The surface this binder covers runs across strands, loops and flanking helices of a surface-adhesin protein E-like domain-containing protein from an unclassified Dysgonomonas. The partner is a 63-residue minibinder, which lies against it with a strand, two helices and their connecting loops.

Target sequence: MHKILFSFVFIFTTFLTYAQNTIDDKWKLFAVTEDGVEVYLDTTSIKRVNNEYRVLSKKVYATALAKENYKETFVAAFSKTEKKPEKVAKKMKRWDDLAYTIVEYSFDCLNKRFRTLTITDYSSKNKEIVKTKTPKNRGWTNIEGDDMGDLMRFFVCDYEQ

Starting binder sequence: MVTYYVNSEDDDLSIEVTFPDPDDDFDPKPLFELFKARSKLRKNRFRAPFDSPGDLREYLFRR

Backbone model:
């Protein structure tokens, strides 16, 4: 019994490690929030566009709490205009299999501010749930020290080192 | 697939929201407010995988 279980676990563990290294090599863990959101950066995606630096980030909802906290923001928003709880629940079914979000940020390194270009929610089967983007807008958020935005700016703005 | 365009009168922000499965009765205005909240990089309560900025940089940019 133990030999068979050990051999299966070893083979499975080795396979998962190999798959992670092959598929997810570009995604580096950047931060983990208290509620269990794992924030990854793809530093190979960093590029200069005009006077801004763009980067892809992946937010993995690694705990039930992280997933529920994210979904609660949609419930709160839909409940402002939809009075029937069952209709809100119907709208929320789209997020039943939420697994991660990919965000594209653009950093204005000189003025210490960023804007979000695209937010895309994905299922555990890598299917797009919803995509939100800002085609031509300013949506600048000032970066105040001691936050995740400042830490990300520090690495993104100096990526050519 | 259906794309909604939402404009804010207050802050010169518009967004484009795309759903794979359209809903004819869908009001996209709440998603504009969600975009603002979802755009934030959180100030509070996170940990990086390395304490040293130099170690974190080497890890992040390892290729």
């Amino acid at each position: 019994m133990h030999k068979i279980l050990f051999s299966f676990v070893f083979i499975f563990t080795t396979f998962l490690t190999y798959a992670q290294n092959t598929i997810d090599d570009k995604w580096k863990l950047f931060a983990v929030t208290e509620d269990g959101v794992e924030v990854y950066l793809d530093t190979t995606s960093i590029k200069r566009v005009n006077n801004e630096y763009r980067v892809l980030s992946k937010k993995v909802y690694a705990t039930a709490l992280a997933k529920e906290n994210y979904k609660e923001t949609f419930v709160a928003a839909f409940s402002k205009t939809e009075k029937k709880p069952e209709k809100v629940a119907k709208k929320m079914k789209r997020w039943d299999d939420l697994a991660y979000t990919i965000v594209e940020y653009s950093f204005d390194c000189l003025n210490k501010r960023f804007r979000t270009l695209t937010i895309t929610d994905y299922s555990s089967k890598n299917k797009e749930i919803v995509k939100t983007k800002t085609p031509k807008n300013r949506g600048w958020t000032n970066i105040e020290g001691d936050d995740m935005g400042d830490l990300m700016r520090f690495f993104v703005c100096d990526y050519e080192q | 697939m259906v794309t909604y365009y939402v404009n804010s009168e207050d802050d010169d922000l518009s967004i484009e929201v795309t759903f794979p499965d359209p809903d004819d009765d869908f009001d996209p205005k709440p998603l504009f407010e969600l975009f603002k909240a979802r755009s934030k990089l959180r100030k509070n309560r996170f940990r990086a995988p390395f304490d040293s900025p130099g170690d974190l940089r080497e890890y992040l940019f390892r290729r």

Every structure and binding effect described here is computed rather than measured. Each mutant is made from the working design, the best binder so far, and compared with it. Edited residues always belong to the binder.

With valine in place of Asp24, computed binding goes up sharply. Neither side chain at this loop position keeps a steady contact with the target, so the local contacts do not explain the gain. Farther away, the binder's Asp12 gains a backbone hydrogen bond with target Arg138, while its Glu16 loses a salt bridge to target Lys133. Removing a charge from an aspartate-rich loop may change how the binder settles. Val24 enters the working design.

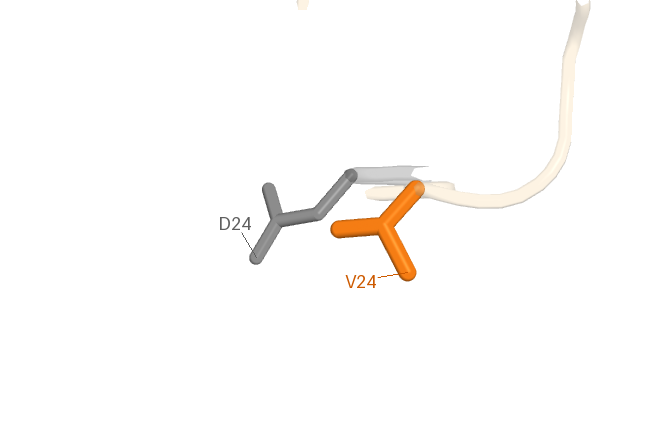
Valine in place of Asp24, with the old side chain gray and the new one orange; target residues are blue in close-ups, but none is near enough to be drawn here. Only one of the repeated predictions is pictured each time, with dashes for its possible hydrogen bonds; the description keeps to bonds found in a majority of the models.

Glycine in place of Pro20 is strongly disfavored by the calculation. The proline, just past the binder's second strand, only grazes target Arg94, Glu128 and Ile129, yet the mutant cannot be placed on the target with confidence. Proline restricts a backbone and glycine frees it, so the ring may matter more for shaping the loop than for its contacts. Pro20 stays.

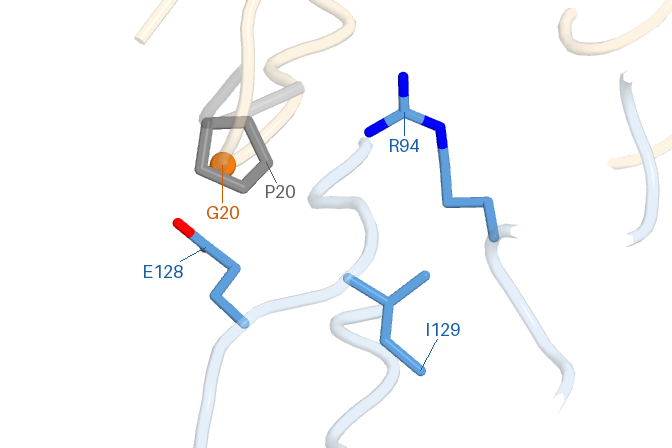
Glycine in place of Pro20, with target Arg94, Glu128 and Ile129.

The mutant with tyrosine in place of Phe26 comes out ahead in the prediction. The phenylalanine in this loop lies against target Phe78, Lys91, Arg94 and Trp95. Tyrosine gives up the arginine contact, keeps the others and hydrogen bonds to the backbone of target Lys91. It probably helps by adding a polar anchor while preserving the aromatic fit. Tyr26 is carried forward.

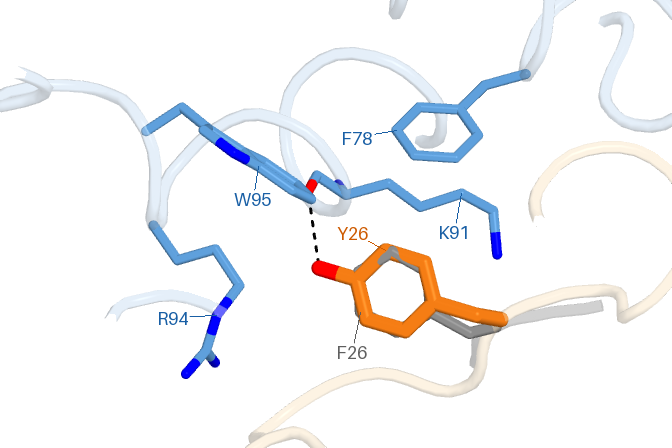
Tyrosine in place of Phe26, with target Phe78, Lys91, Arg94 and Trp95.

Glycine in place of Leu41 is expected to make a much weaker binder. From the loop after the first helix, leucine reaches into a largely nonpolar pocket formed by target Tyr105, Phe114, Gly149 and Met152. Glycine merely brushes target Phe114 and Thr141, and the binder's strand also loses backbone hydrogen bonds to target Lys136 and Arg138. An emptied pocket is the likely cost, and the edit is dropped.

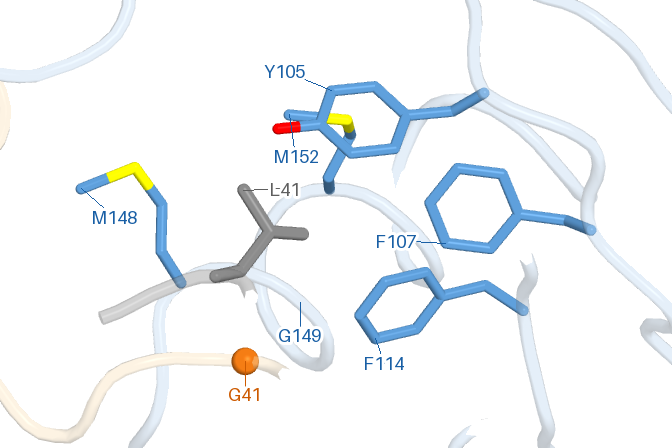
Glycine in place of Leu41, with target Tyr105, Phe114, Gly149 and Met152.

Combining tyrosine in place of Asp12 with threonine in place of Phe35 sends computed binding steeply down. Asp12, on the binder's strand, has a salt bridge to target Lys136 and a backbone hydrogen bond with target Arg138, and the tyrosine keeps neither. Phe35, on the first helix, covers target Thr116, Ile119, Thr132 and Thr134, a patch that the smaller threonine hardly reaches. Either loss could be responsible, and neither edit is kept.

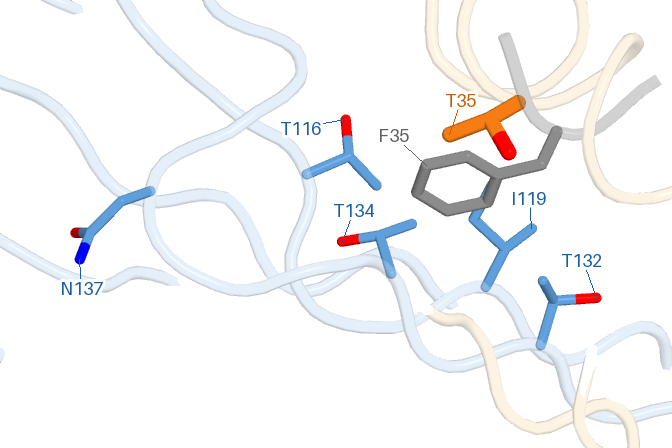
Threonine in place of Phe35, with target Thr116, Ile119, Thr132 and Thr134.

Tyrosine in place of Leu60 leaves predicted binding about where it was. On the second helix, leucine touches target Phe30 and Phe155, and its backbone hydrogen bonds to target Thr43. Tyrosine retains only the Phe155 contact and adds one with target Lys28, while the binder's neighboring Tyr59 loses its hold on target Lys28 and Leu29. The ring seems to fit without offering a net advantage, so Leu60 remains.

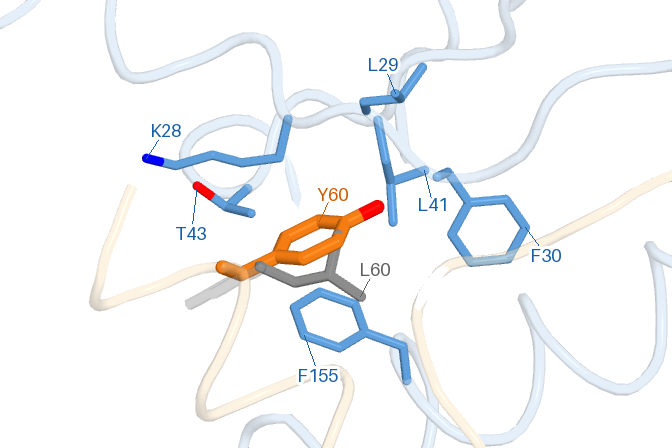
Tyrosine in place of Leu60, with target Lys28, Phe30, Thr43 and Phe155.

With leucine in place of Arg57, the mutant scores level with the working design. This arginine on the second helix rests against target Phe155 and makes both a salt bridge and a hydrogen bond with target Asp158. Leucine forfeits those polar links but touches target Phe154 as well as Phe155. Nonpolar contact may compensate for the lost charge pair. The edit is not adopted.

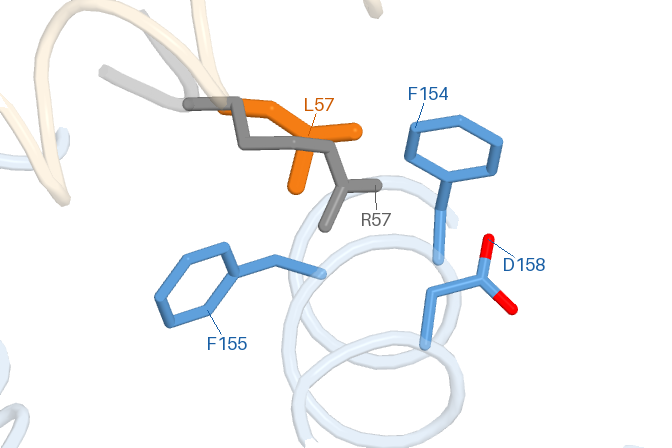
Leucine in place of Arg57, with target Phe154, Phe155 and Asp158.

Asparagine in place of Leu34, together with phenylalanine in place of Arg38, falls far behind in the prediction. Both sit on the first helix. Leu34 nestles against target Thr73, Phe74, Ala77 and Phe78, while Arg38 lies along target Tyr70, Phe74 and Ile119, hydrogen bonds to the tyrosine and pairs with target Asp121. The mutant has no reliable bound arrangement to inspect. A polar group on a greasy patch and a lost salt bridge are both plausible causes, and both edits are discarded.

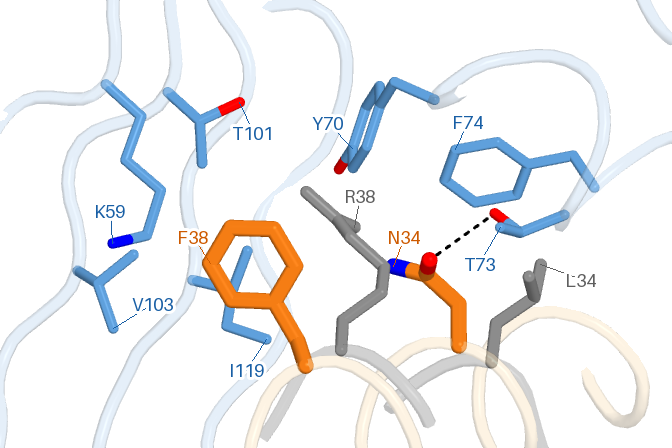
Phenylalanine in place of Arg38 and asparagine in place of Leu34, with target Tyr70, Thr73, Phe74 and Ile119.

The calculation favors valine in place of Leu13 combined with methionine in place of Leu41. On the strand, valine keeps the leucine's contact with target Asn137 but lets go of target Thr134. Methionine occupies the same target pocket as Leu41, among Tyr105, Phe114, Gly149 and Met152. Its flexible, nonpolar chain may fit there more comfortably, but the contact partners are unchanged and neither edit can be credited alone. Both join the working design.

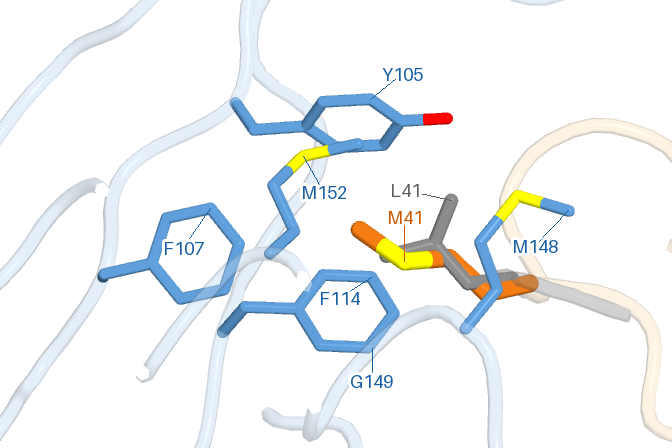
Methionine in place of Leu41, with target Tyr105, Phe114, Gly149 and Met152.

Computed binding hardly moves with glutamate in place of Pro30. In the first helix, the proline touches target Phe78 and Thr81. Glutamate stays against the phenylalanine, hydrogen bonds to the threonine and forms a salt bridge with target Lys91. Meanwhile, the binder's Asp25 and Asp27 lose their hydrogen bonds to target Lys91 and Thr81, respectively. The new bonds appear simply to replace old ones, and Pro30 is retained.

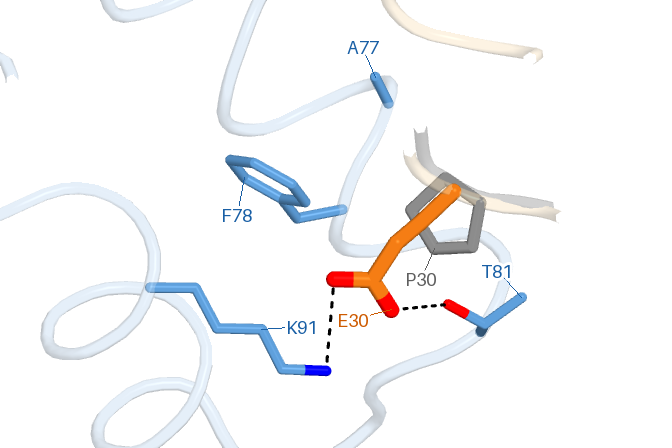
Glutamate in place of Pro30, with target Phe78, Thr81 and Lys91.

Glutamine in place of Val24 is neither favored nor disfavored by the calculation. In the current working design, the valine touches target Lys90. Glutamine does too, while also reaching target Lys91 and hydrogen bonding to the Lys90 backbone. Since a polar and a nonpolar side chain serve equally well, the earlier gain here may owe more to removing aspartate than to adding valine. Val24 stays.

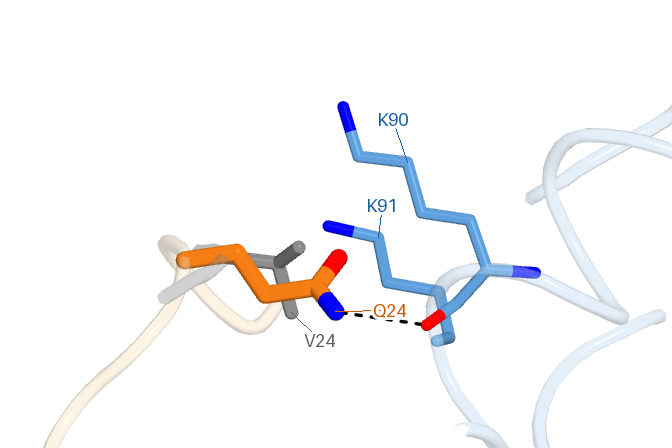
Glutamine in place of Val24, with target Lys90 and Lys91.

A mutant carrying valine in place of Asn44 and glycine in place of Ala48 scores far below the working design. Both lie in the long loop between the helices, where Asn44 has no lasting target contact and Ala48 only skims target Phe30, Ala31 and Leu151. The mutant's position on the target is uncertain, and such sparse contacts do not account for the drop. The edits may disturb the shape of a loop whose other residues grip the target. Neither is kept.

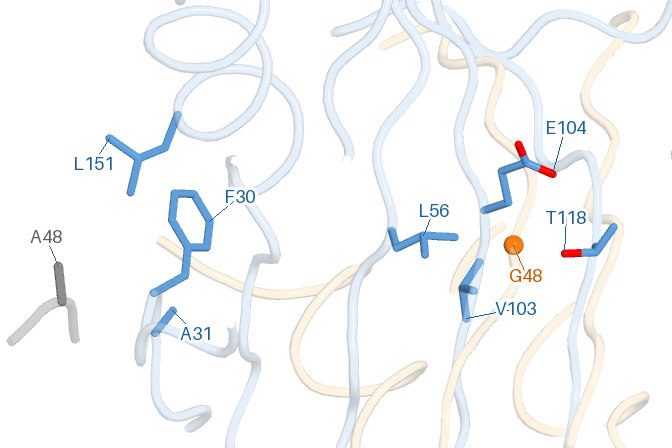
Glycine in place of Ala48, with the mutant laid onto the earlier design's pose near target Phe30, Ala31 and Leu151.

With tyrosine in place of Asp25 and leucine in place of Arg57, the design is expected to be a weaker binder. The loop residue Asp25 hydrogen bonds through its backbone to target Lys91, which the tyrosine only brushes. Leu57 this time holds no steady contact, losing the arginine's links to target Phe155 and Asp158. Its earlier neutral result casts suspicion on Tyr25, although the working design has changed since then. The pair is set aside.

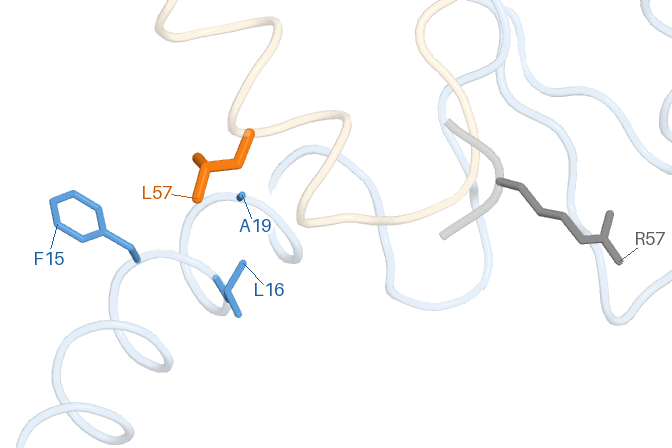
Leucine in place of Arg57, with the old binder laid onto the new pose near target Phe15, Leu16 and Ala19.

Leucine in place of Phe35, paired with histidine in place of Pro53, is heavily disfavored by the calculation. Of the target patch beneath Phe35, leucine holds only Thr132. On the second helix, histidine meets target Leu151, Phe154 and Phe155, where proline had just grazed Phe155. The binder's Asp12 and Val13 also lose contacts with target Arg138 and Asn137. Poorer coverage at position 35 is a reasonable suspect, but the histidine could contribute. Both edits are dropped.

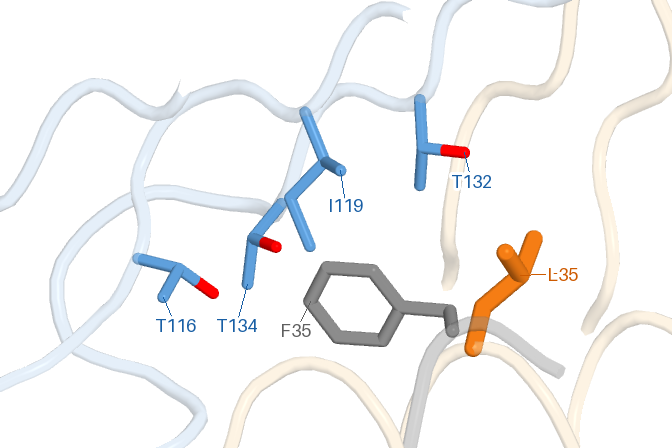
Leucine in place of Phe35, with target Thr116, Ile119, Thr132 and Thr134.

Computed binding goes down a long way with arginine in place of Ile15. The isoleucine sits against target Thr132, where the binder's strand pairs with the target's. Arginine instead touches and hydrogen bonds to target Thr134, and the backbone bonds from binder Asp12 and Ser14 to target Arg138 and Lys136 disappear. A long, charged side chain probably disrupts the strand pairing that the compact isoleucine supports. Ile15 remains.

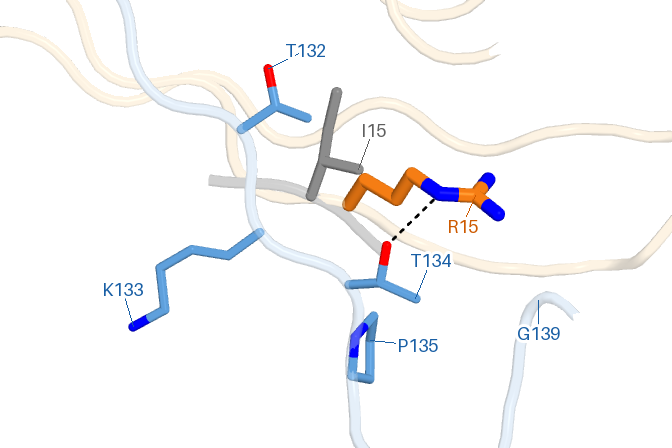
Arginine in place of Ile15, with target Thr132, Lys133 and Thr134.

Threonine in place of Pro30 comes out about even in the prediction. It keeps the proline's contact with target Phe78 and trades target Thr81 for Ala77. With proline, glutamate and threonine all faring alike, this helix position appears tolerant of quite different chemistry. The working design is unchanged.

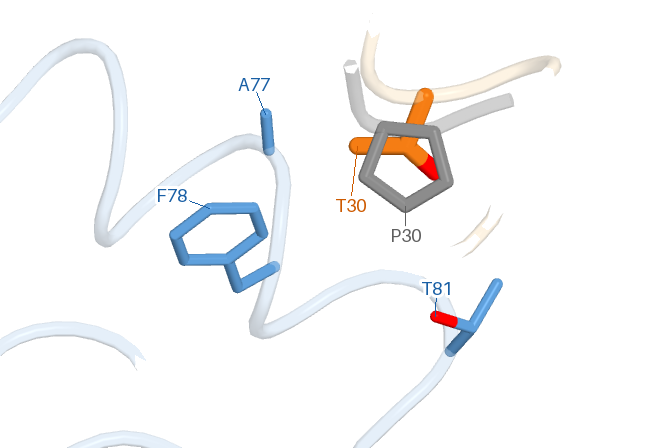
Threonine in place of Pro30, with target Ala77, Phe78 and Thr81.

A much weaker binder is expected from methionine in place of Phe35 together with proline in place of Lys43. Methionine retains target Thr132 but loses Thr116, Ile119 and Thr134. In the loop, lysine makes only glancing contact with target Glu144, and proline has no steady partner, though it could strain the backbone. Threonine, leucine and methionine have each covered less than Phe35, which suggests that the broad ring matters, but each came with a second edit. Neither edit is taken up.

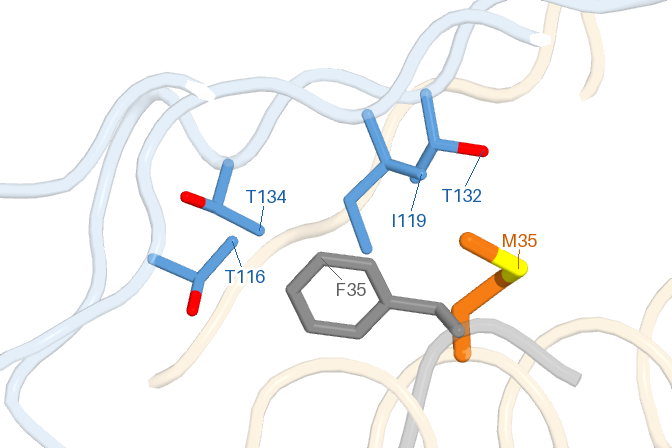
Methionine in place of Phe35, with target Thr116, Ile119, Thr132 and Thr134.

Methionine in place of Phe46 scores below the working design. From the long loop, phenylalanine lies among target Ala31, Thr33, Asp147, Met148 and Leu151, bridging a strand and a helix. Methionine makes only faint contact with target Val32. Being nonpolar is apparently not enough at a site that seems to suit a flat, rigid ring. Phe46 stays.

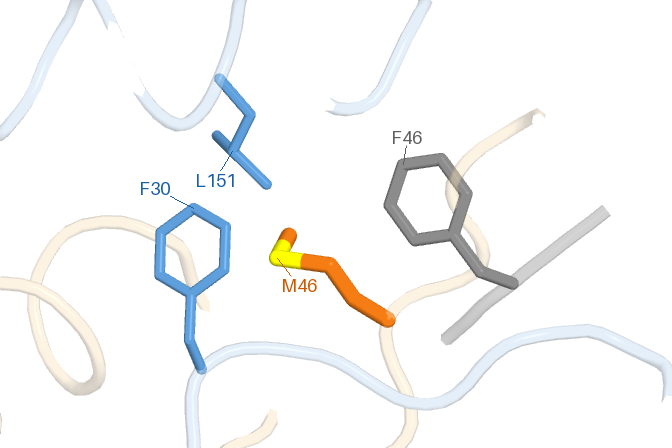
Methionine in place of Phe46, with the old binder laid onto the new pose near target Phe30 and Leu151.

Tryptophan in place of Glu33 makes no clear difference to computed binding. Both side chains lean from the first helix onto target Lys80, and the large ring finds no additional partner. The position seems to accommodate bulk without rewarding it, so Glu33 is kept.

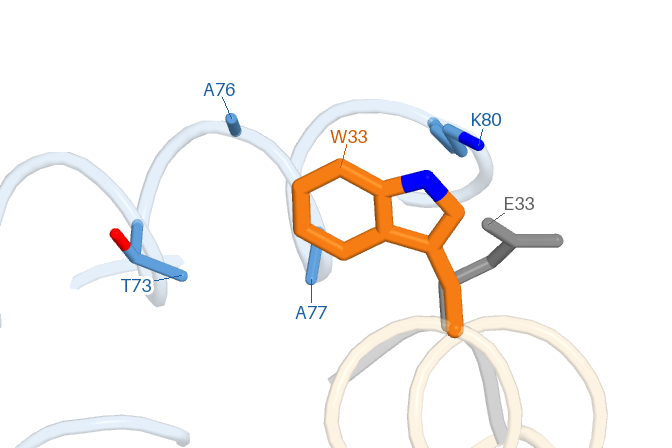
Tryptophan in place of Glu33, with target Thr73, Ala76, Ala77 and Lys80.

The best design overall carries valine in place of Leu13, valine in place of Asp24, tyrosine in place of Phe26 and methionine in place of Leu41. It is expected to be a much stronger binder than the starting design, and its interface is modelled with confidence.

Final binder sequence: MVTYYVNSEDDDVSIEVTFPDPDVDYDPKPLFELFKARSKMRKNRFRAPFDSPGDLREYLFRR

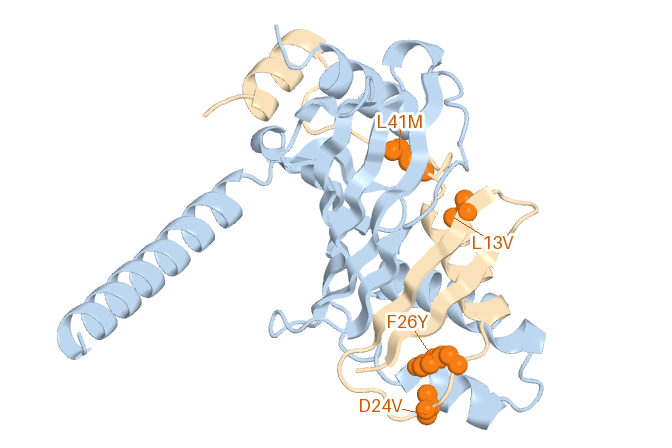
The whole final complex, with the target pale blue, the binder pale orange and the side chains that differ from the start shown as orange spheres.

For this target, the predictions favor a binder strand that pairs backbone to backbone along target Lys131 to Arg138, with a compact nonpolar residue such as Ile15 against target Thr132. They favor a sizeable nonpolar side chain at binder position 41, in the pocket by target Tyr105 and Phe114, and aromatic rings at binder positions 26 and 46, with tyrosine preferred at 26. The binder's Phe35, Leu34 and Arg38 also look worth preserving, the first two for nonpolar coverage and the arginine for pairing with target Asp121, although that evidence comes only from paired edits.

In the loop before the first helix, the predictions favor proline at binder position 20 and an uncharged residue at 24. Binder positions 30, 33 and 60 tolerate the substitutions tried, as does 57 when edited alone, but extra bulk or new polar bonds there bring no computed gain. The changes to avoid are glycine at 20 or 41, arginine at 15, loss of the aromatic anchors, and casual edits to loop residues that may hold the binder in shape while making little contact themselves.